# Shaping a minibinder to a Flavobacteriaceae DUF4468 protein

The surface covered by this binder was a patchwork of short helices and loops on a DUF4468 domain-containing protein from Flavobacteriaceae. It offered aromatic and aliphatic side chains in the middle, with basic and polar ones to one side.

Target sequence: MNKIFILFSLVSVLTFGQENYNFQIVNNQLEWQYVYETEMTKSEIEGLLKSNGIFKNLSINENLITGNIENISADYKGAGKTLMGTSFYVLNSTINGFFMFEFKDGKYRISLNGINLRTTNESSYGVISIASANAINPLSAYVIKNSKLRNVFLSNGDAKIYNHTFYTLFDFSKYQIKTTDW

Starting binder, a helical minibinder of 69 residues: DDDDFEEAFEAFVRFLKAAEKNGFNAQEAMEIILDLMEEKVDQGEPINPEEVLIEAIEEVERRARERRQ

All structures and outcomes here were computed, and no affinity was measured. Each step mutated the binder and compared the result with the incumbent, the best design up to that point.

## Helix 2 along target Y142 and R150

Step 1 made L34->Y, and the variant was predicted to bind worse. The leucine, in the binder's helix 2, had rested against target Y142 and R150. With tyrosine, the complex could not be modelled reliably. A larger, rigid ring may have been hard to fit between those side chains.

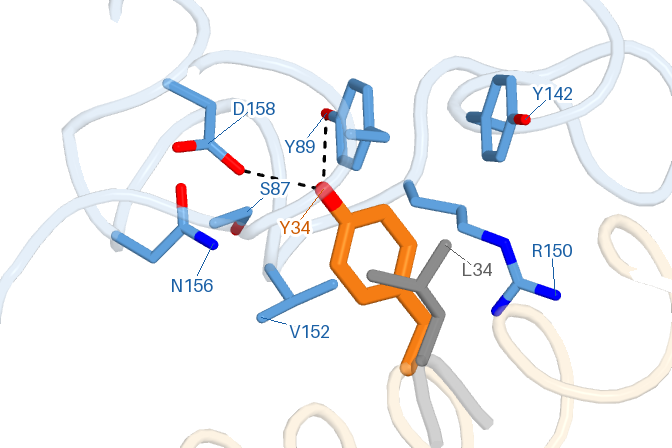
L34->Y near target Y89, Y142 and R150, with the old side chain gray, the new one orange and target residues blue. These views use one predicted model apiece and draw its polar contacts as dashes; the text follows the consensus of the predictions, so the two can differ.

Step 2 combined E31->Q/L34->I/V41->T, giving what was expected to be a much weaker binder. Of these helix 2 residues, only L34 had made substantial contact: E31 grazed target A141 and R150, and V41 grazed N151, V152 and S155. No dependable pose emerged. Isoleucine and threonine both branch close to the backbone, which helices tend to dislike, but the three effects could not be separated.

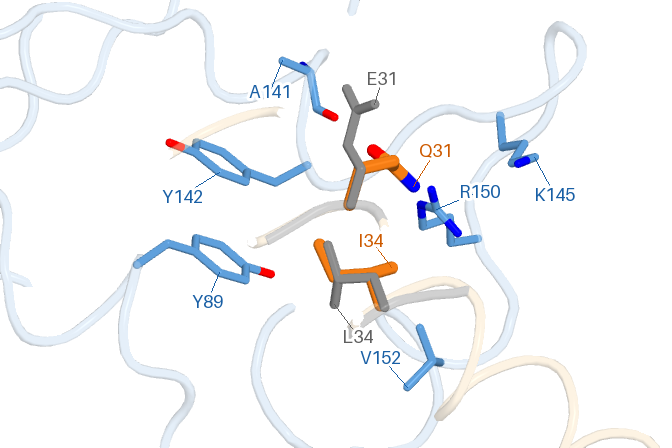
L34->I and E31->Q, laid onto the incumbent's pose near target Y142, K145 and R150.

With F9->M/L34->A/E38->Q in step 3, the design was predicted to bind far worse. In helix 1, F9 had leaned on target Y125. In helix 2, E38 had lain along target R150, N151 and V152, with a salt bridge to R150 and a hydrogen bond to the N151 backbone. The variant's placement was uncertain, plausibly because it gave up a charge and hydrophobic bulk together.

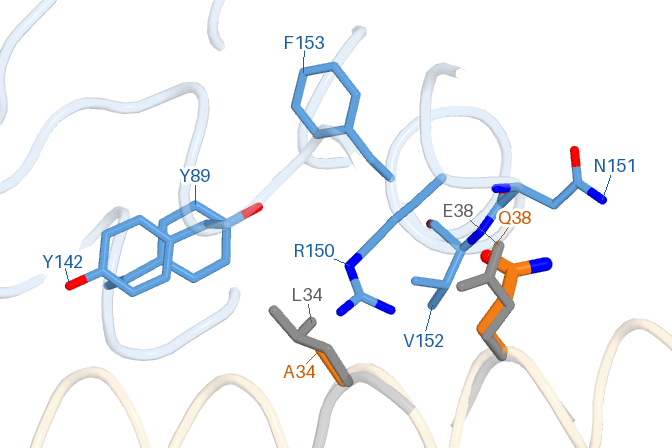
E38->Q and L34->A, overlaid on the incumbent's pose beside target Y142, R150 and N151.

Step 4 tried F24->M/A26->S/E38->I, also expected to be a far weaker binder. F24, in a binder loop, and A26, in helix 2, had only brushed target I130, with A26 also near A131. Isoleucine could supply neither the salt bridge nor the hydrogen bond of E38, making that mutation the likeliest suspect, though no trustworthy pose was available to check. The starting design remained the incumbent.

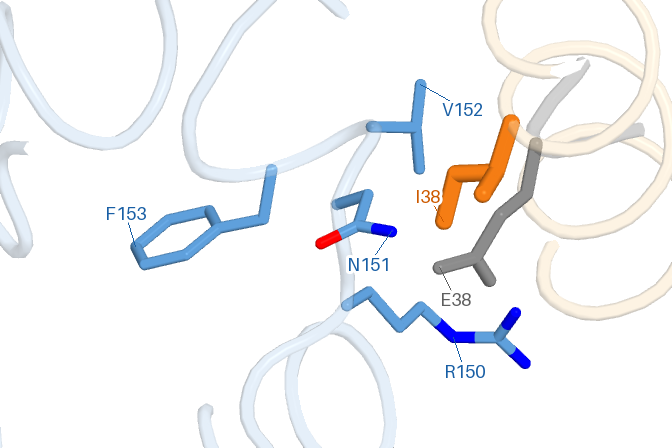
E38->I, superimposed on the incumbent's pose at target R150, N151 and V152.

## Helix 3 and the target's M84 to F88 stretch

Step 5 introduced P49->Q, which was predicted to bind far better and became the incumbent. The proline in helix 3 had made no lasting contact. Glutamine hydrogen-bonded to the backbone of target M84 and T86 and lay against F88. The binder also shifted, bringing its F5 onto target F88 and its A8 onto M84 and F88. An amide on a flexible arm suits exposed loop backbone, and these bonds probably helped seat the binder.

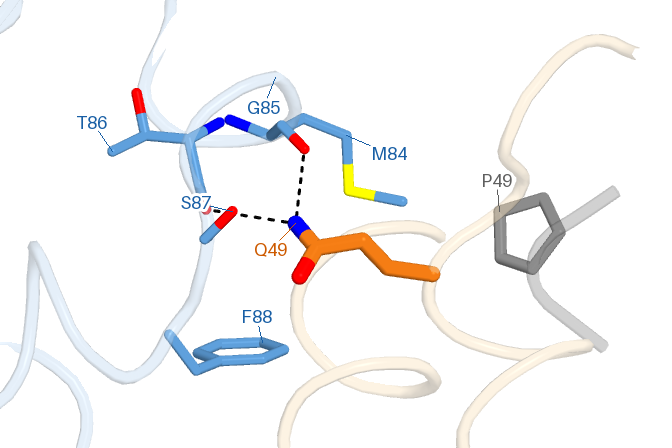
P49->Q beside target M84, T86 and F88.

In step 6, L34->V/E38->Y/Q49->F produced a design expected to be a much weaker binder. The mutations shortened the side chain lying against target Y89, Y142 and R150, removed the acid paired with R150, and replaced the amide that held the loop backbone. Any of these could have contributed, and the model found no convincing arrangement.

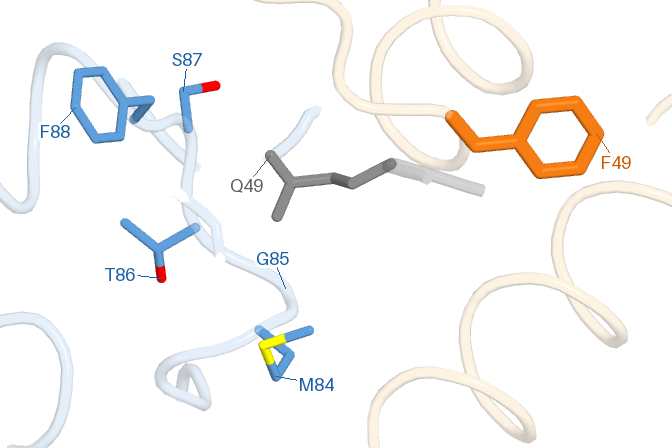
Q49->F next to target M84, T86 and F88.

Step 7 made Q49->L alone, and the result was predicted to bind far worse. Leucine kept no consistent contact with the target. The pose moved: binder F5 left target L83 and F88, and A8 left M84, while F9 found target V127 and Q27 found N137. Since leucine is close to glutamine in size, the polar amide seemed to be what this position needed.

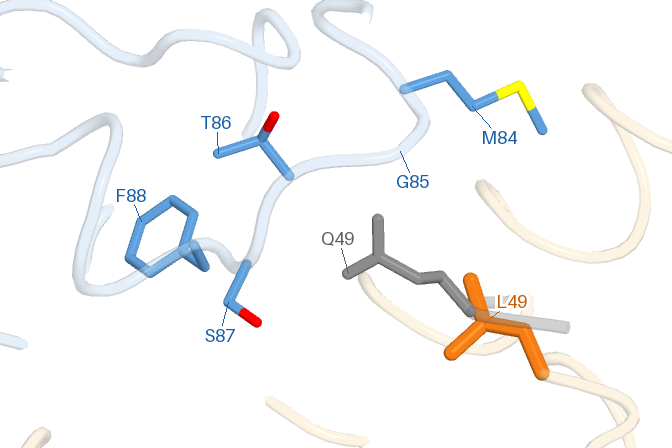
Q49->L by the target stretch from M84 to F88.

L53->F, in step 8, was expected to be a stronger binder and was carried forward. This helix 3 position touched target F88 both before and after. The broader ring may have fitted that aromatic partner more closely, although the contacts alone did not explain the gain. Indeed, binder A8 lost touch with target F88, and E20 with A131.

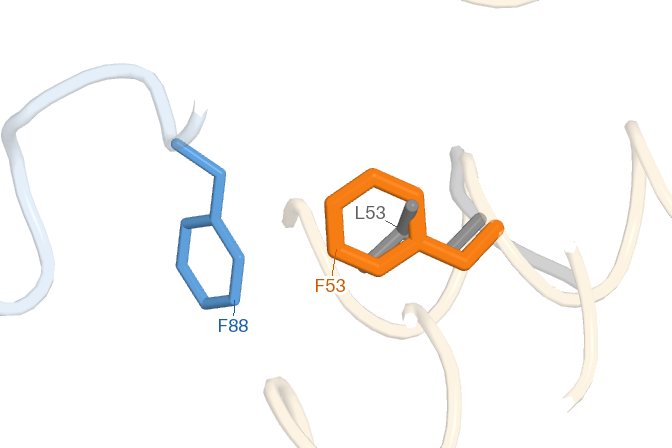
L53->F against target F88.

## The target's N151 patch and the loops beside helix 1

Step 9 tested L34->G, and the design was predicted to bind much worse. A backbone hydrogen bond to target R150 replaced the leucine's packing with Y89, Y142 and R150. Further along helix 2, M37 and E38 lost contacts with target V152, and D42 lost its hydrogen bond to N151. Glycine probably left a cavity and loosened the helix. Together with the tyrosine result, this suggested a site suited to leucine's size and shape.

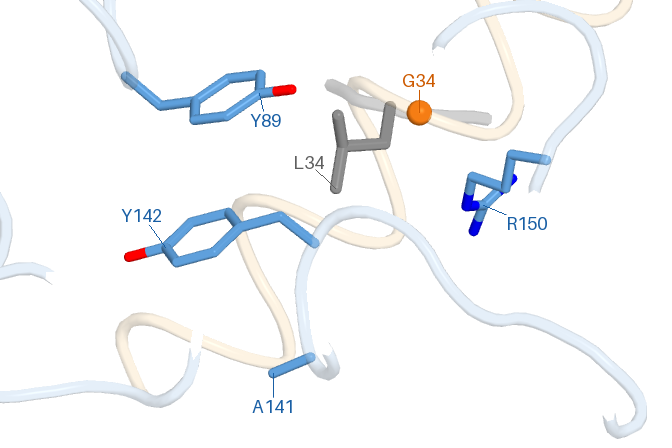
L34->G among target Y89, Y142 and R150.

The step 10 variant, D1->L/D4->Y/D42->Q, was expected to be a far weaker binder. Positions 1 and 4, at the binder's N terminus, merely skimmed the target around M84, even with larger side chains. Q42 did not keep the aspartate's hydrogen bond to target N151, and the salt bridge from binder E38 to target R150 disappeared too. Those losses offered a plausible explanation, though no mutation was tested separately.

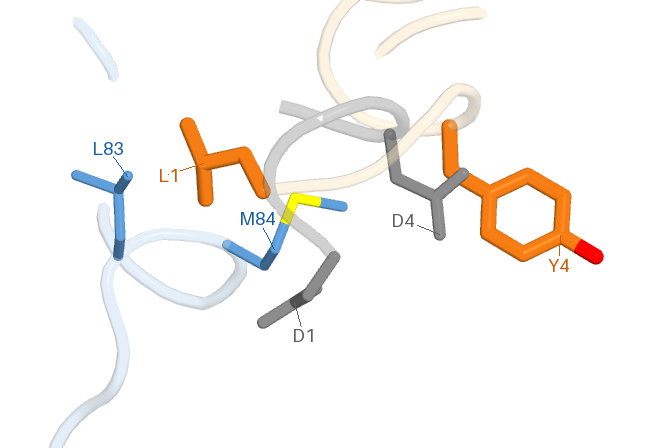
D1->L and D4->Y near target L83 and M84.

Step 11 brought V13->Y/M30->R/E38->D, which was predicted to bind better and took over as incumbent. In helix 1, V13 had had no regular partner, whereas tyrosine reached target Y125 and I128 and hydrogen-bonded to the Y125 backbone. In helix 2, R30 kept methionine's contact with target Y142 and added a hydrogen bond to N137. D38 retained the salt bridge to R150 and the bonds to the N151 and V152 backbone. Elsewhere, binder E20 gained a bond to the target S129 backbone, while L34 lost Y89. The benefit belonged to the set as a whole.

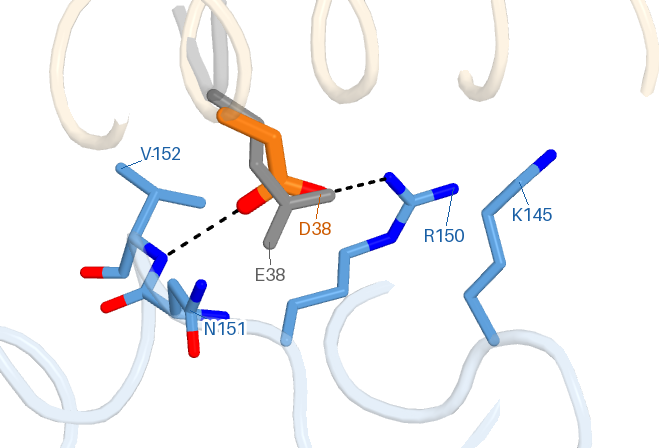
E38->D facing target R150, N151 and V152.

Next, in step 12, E20->L/N25->Q/M37->F gave a design expected to be a weaker binder. E20, in helix 1, had touched target I128 and hydrogen-bonded to both the side chain and backbone of S129. Leucine, unable to make those bonds, only grazed S129 and I130. Loop position 25 lost a faint contact with target I130, and F37 met V152 as methionine had. The missing hydrogen bonds were the most visible cost, apparently not offset by a new salt bridge from binder E31 to target R150.

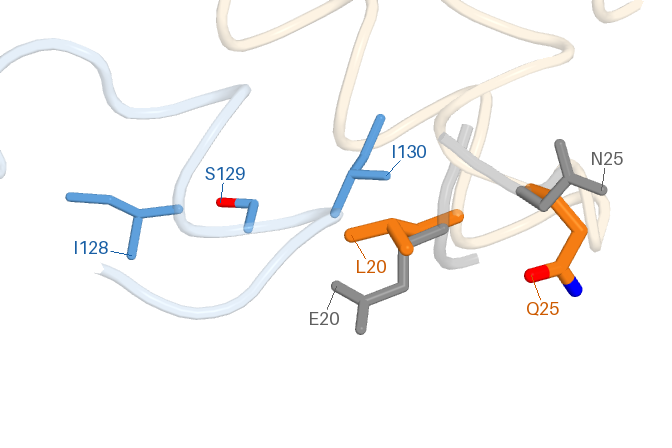
E20->L and N25->Q along target I128, S129 and I130.

Step 13 made the reversion D38->E and was predicted to bind about equally well, so D38 stayed. Glutamate formed the same salt bridge and backbone bonds and also touched target N151, while binder V41 lost N151 and E20 lost the S129 backbone. Either acid seemed to serve, which suggested that the gain in step 11 came mainly from position 13, position 30 or both.

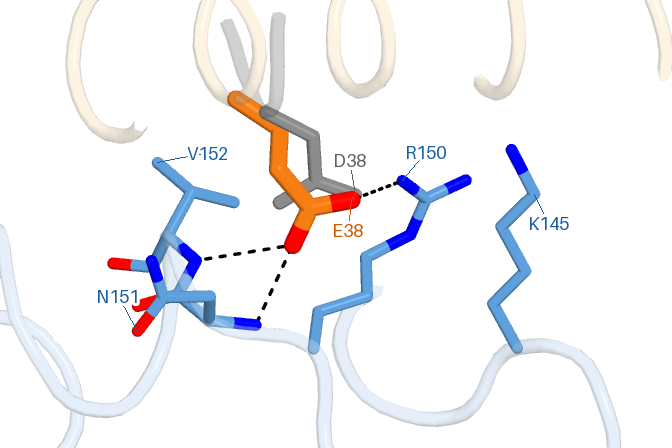
D38->E at target R150, N151 and V152.

## Helix 1 and the rim of the interface

For step 14, E20->W/E31->W/Q49->A, the variant was expected to be a much weaker binder. W20 rested on target I130 but gave up the S129 hydrogen bonds, and W31 hardly reached A141 and R150. Alanine lost everything Q49 had supplied, by then bonds to the target T86 and F88 backbone and contact with F88. Binder F5 also came away from target F88 and L91, and A26 from I130. The result fitted step 7, although the tryptophans may have shared responsibility.

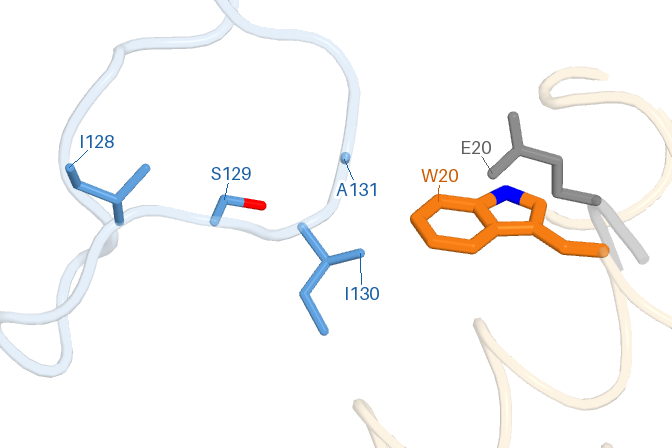
E20->W beside target S129 and I130.

Step 15 applied F5->R/A8->L/I47->V, and this design, predicted to bind better, became the incumbent. F5 had sat among target L83, M84, F88 and L91. Arginine kept L83 and hydrogen-bonded to the L91 backbone, while L8 reached M84, where alanine had only brushed F88. V47, in a binder loop, preserved the contact with target N156. Binder D1 gained a salt bridge to target K77, F9 met L91 and Y13 met A131, though Q49 stopped packing against F88. Helix 1 may have shared out its hydrophobic contacts more effectively, but no single mutation could be credited.

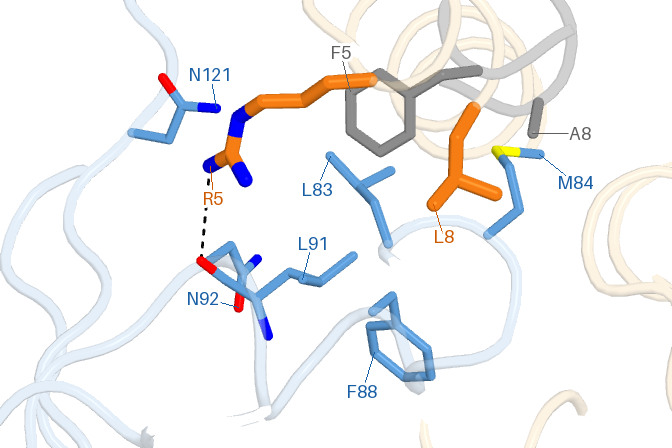
F5->R and A8->L near target L83, M84 and L91.

After Y13->A/K17->R/I33->V in step 16, predicted binding was essentially unchanged, and the incumbent was retained. Alanine lost tyrosine's contacts with target I128 and A131 but touched S124 and Y125. R17 still met target I128, and V33 still met F88. Meanwhile, binder F9, E10 and F12 picked up target E122, S124 and Y125, respectively. These neighbours may have compensated, so the large ring did not appear essential.

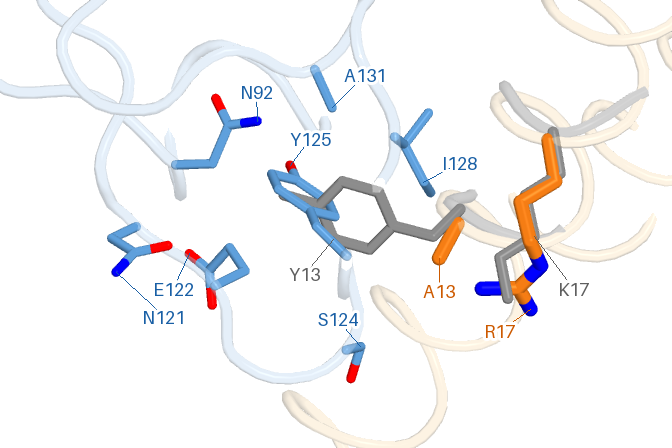
Y13->A and K17->R by target S124, Y125 and I128.

Step 17 made E31->K, which was expected to be neither a stronger nor a weaker binder and was not kept. Glutamate had formed salt bridges with target K145 and R150, and lysine instead put a positive charge near K145. The contacts did not explain this tolerance. Perhaps these bridges were exposed to water and worth little, with binder D35 and D38 already serving the basic patch.

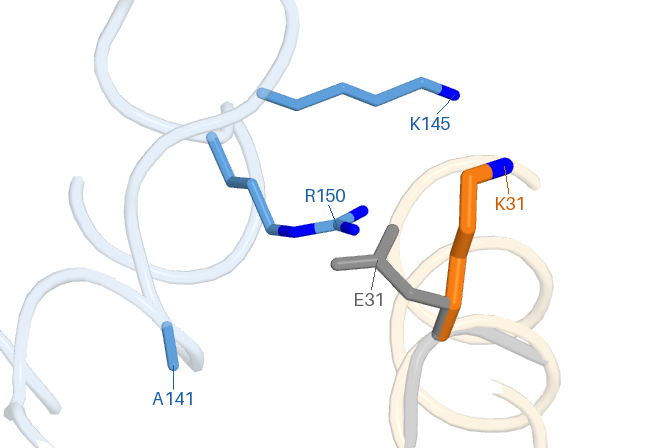
E31->K near target K145 and R150.

## The whole interface

The best design came from step 15 and carried F5->R/A8->L/V13->Y/M30->R/E38->D/I47->V/P49->Q/L53->F. It was predicted to bind far better than the start, with a confidently modelled interface.

Final sequence: DDDDREELFEAFYRFLKAAEKNGFNAQEAREIILDLMDEKVDQGEPVNQEEVFIEAIEEVERRARERRQ

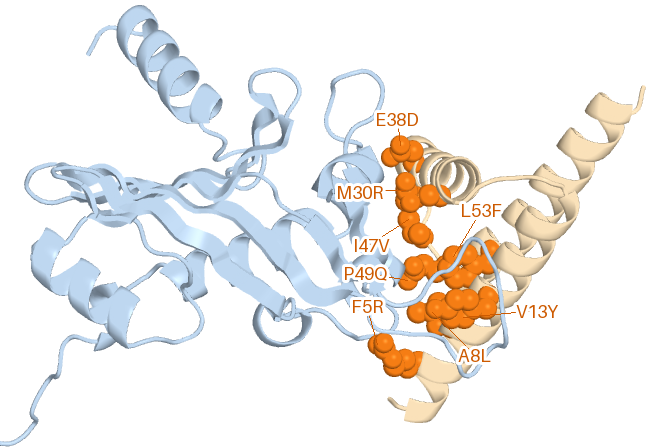
The final complex, with the target pale blue, the binder pale orange and side chains that differ from the start as orange spheres.

The predictions favored hydrophobic cover for target F88, supplied by binder F9, F12, I33 and F53, and leucine at position 34 against target Y89, Y142 and R150. Around this core they favored polar groups able to reach the target's backbone. The clearest was glutamine at 49, beside target T86 and F88. Either acid suited position 38, facing target R150, N151 and V152. Evidence from combined mutations also supported E20 at target S129, D42 at N151, and R5 with L8 near L83 and M84.

They disfavored tyrosine or glycine at 34 and leucine at 49. Every combination that replaced L34 or Q49, removed the acid at 38 or put a hydrophobic residue at 20 was also predicted to bind worse. Position 31 tolerated even a charge reversal, and positions 13, 17 and 33 accepted a joint change.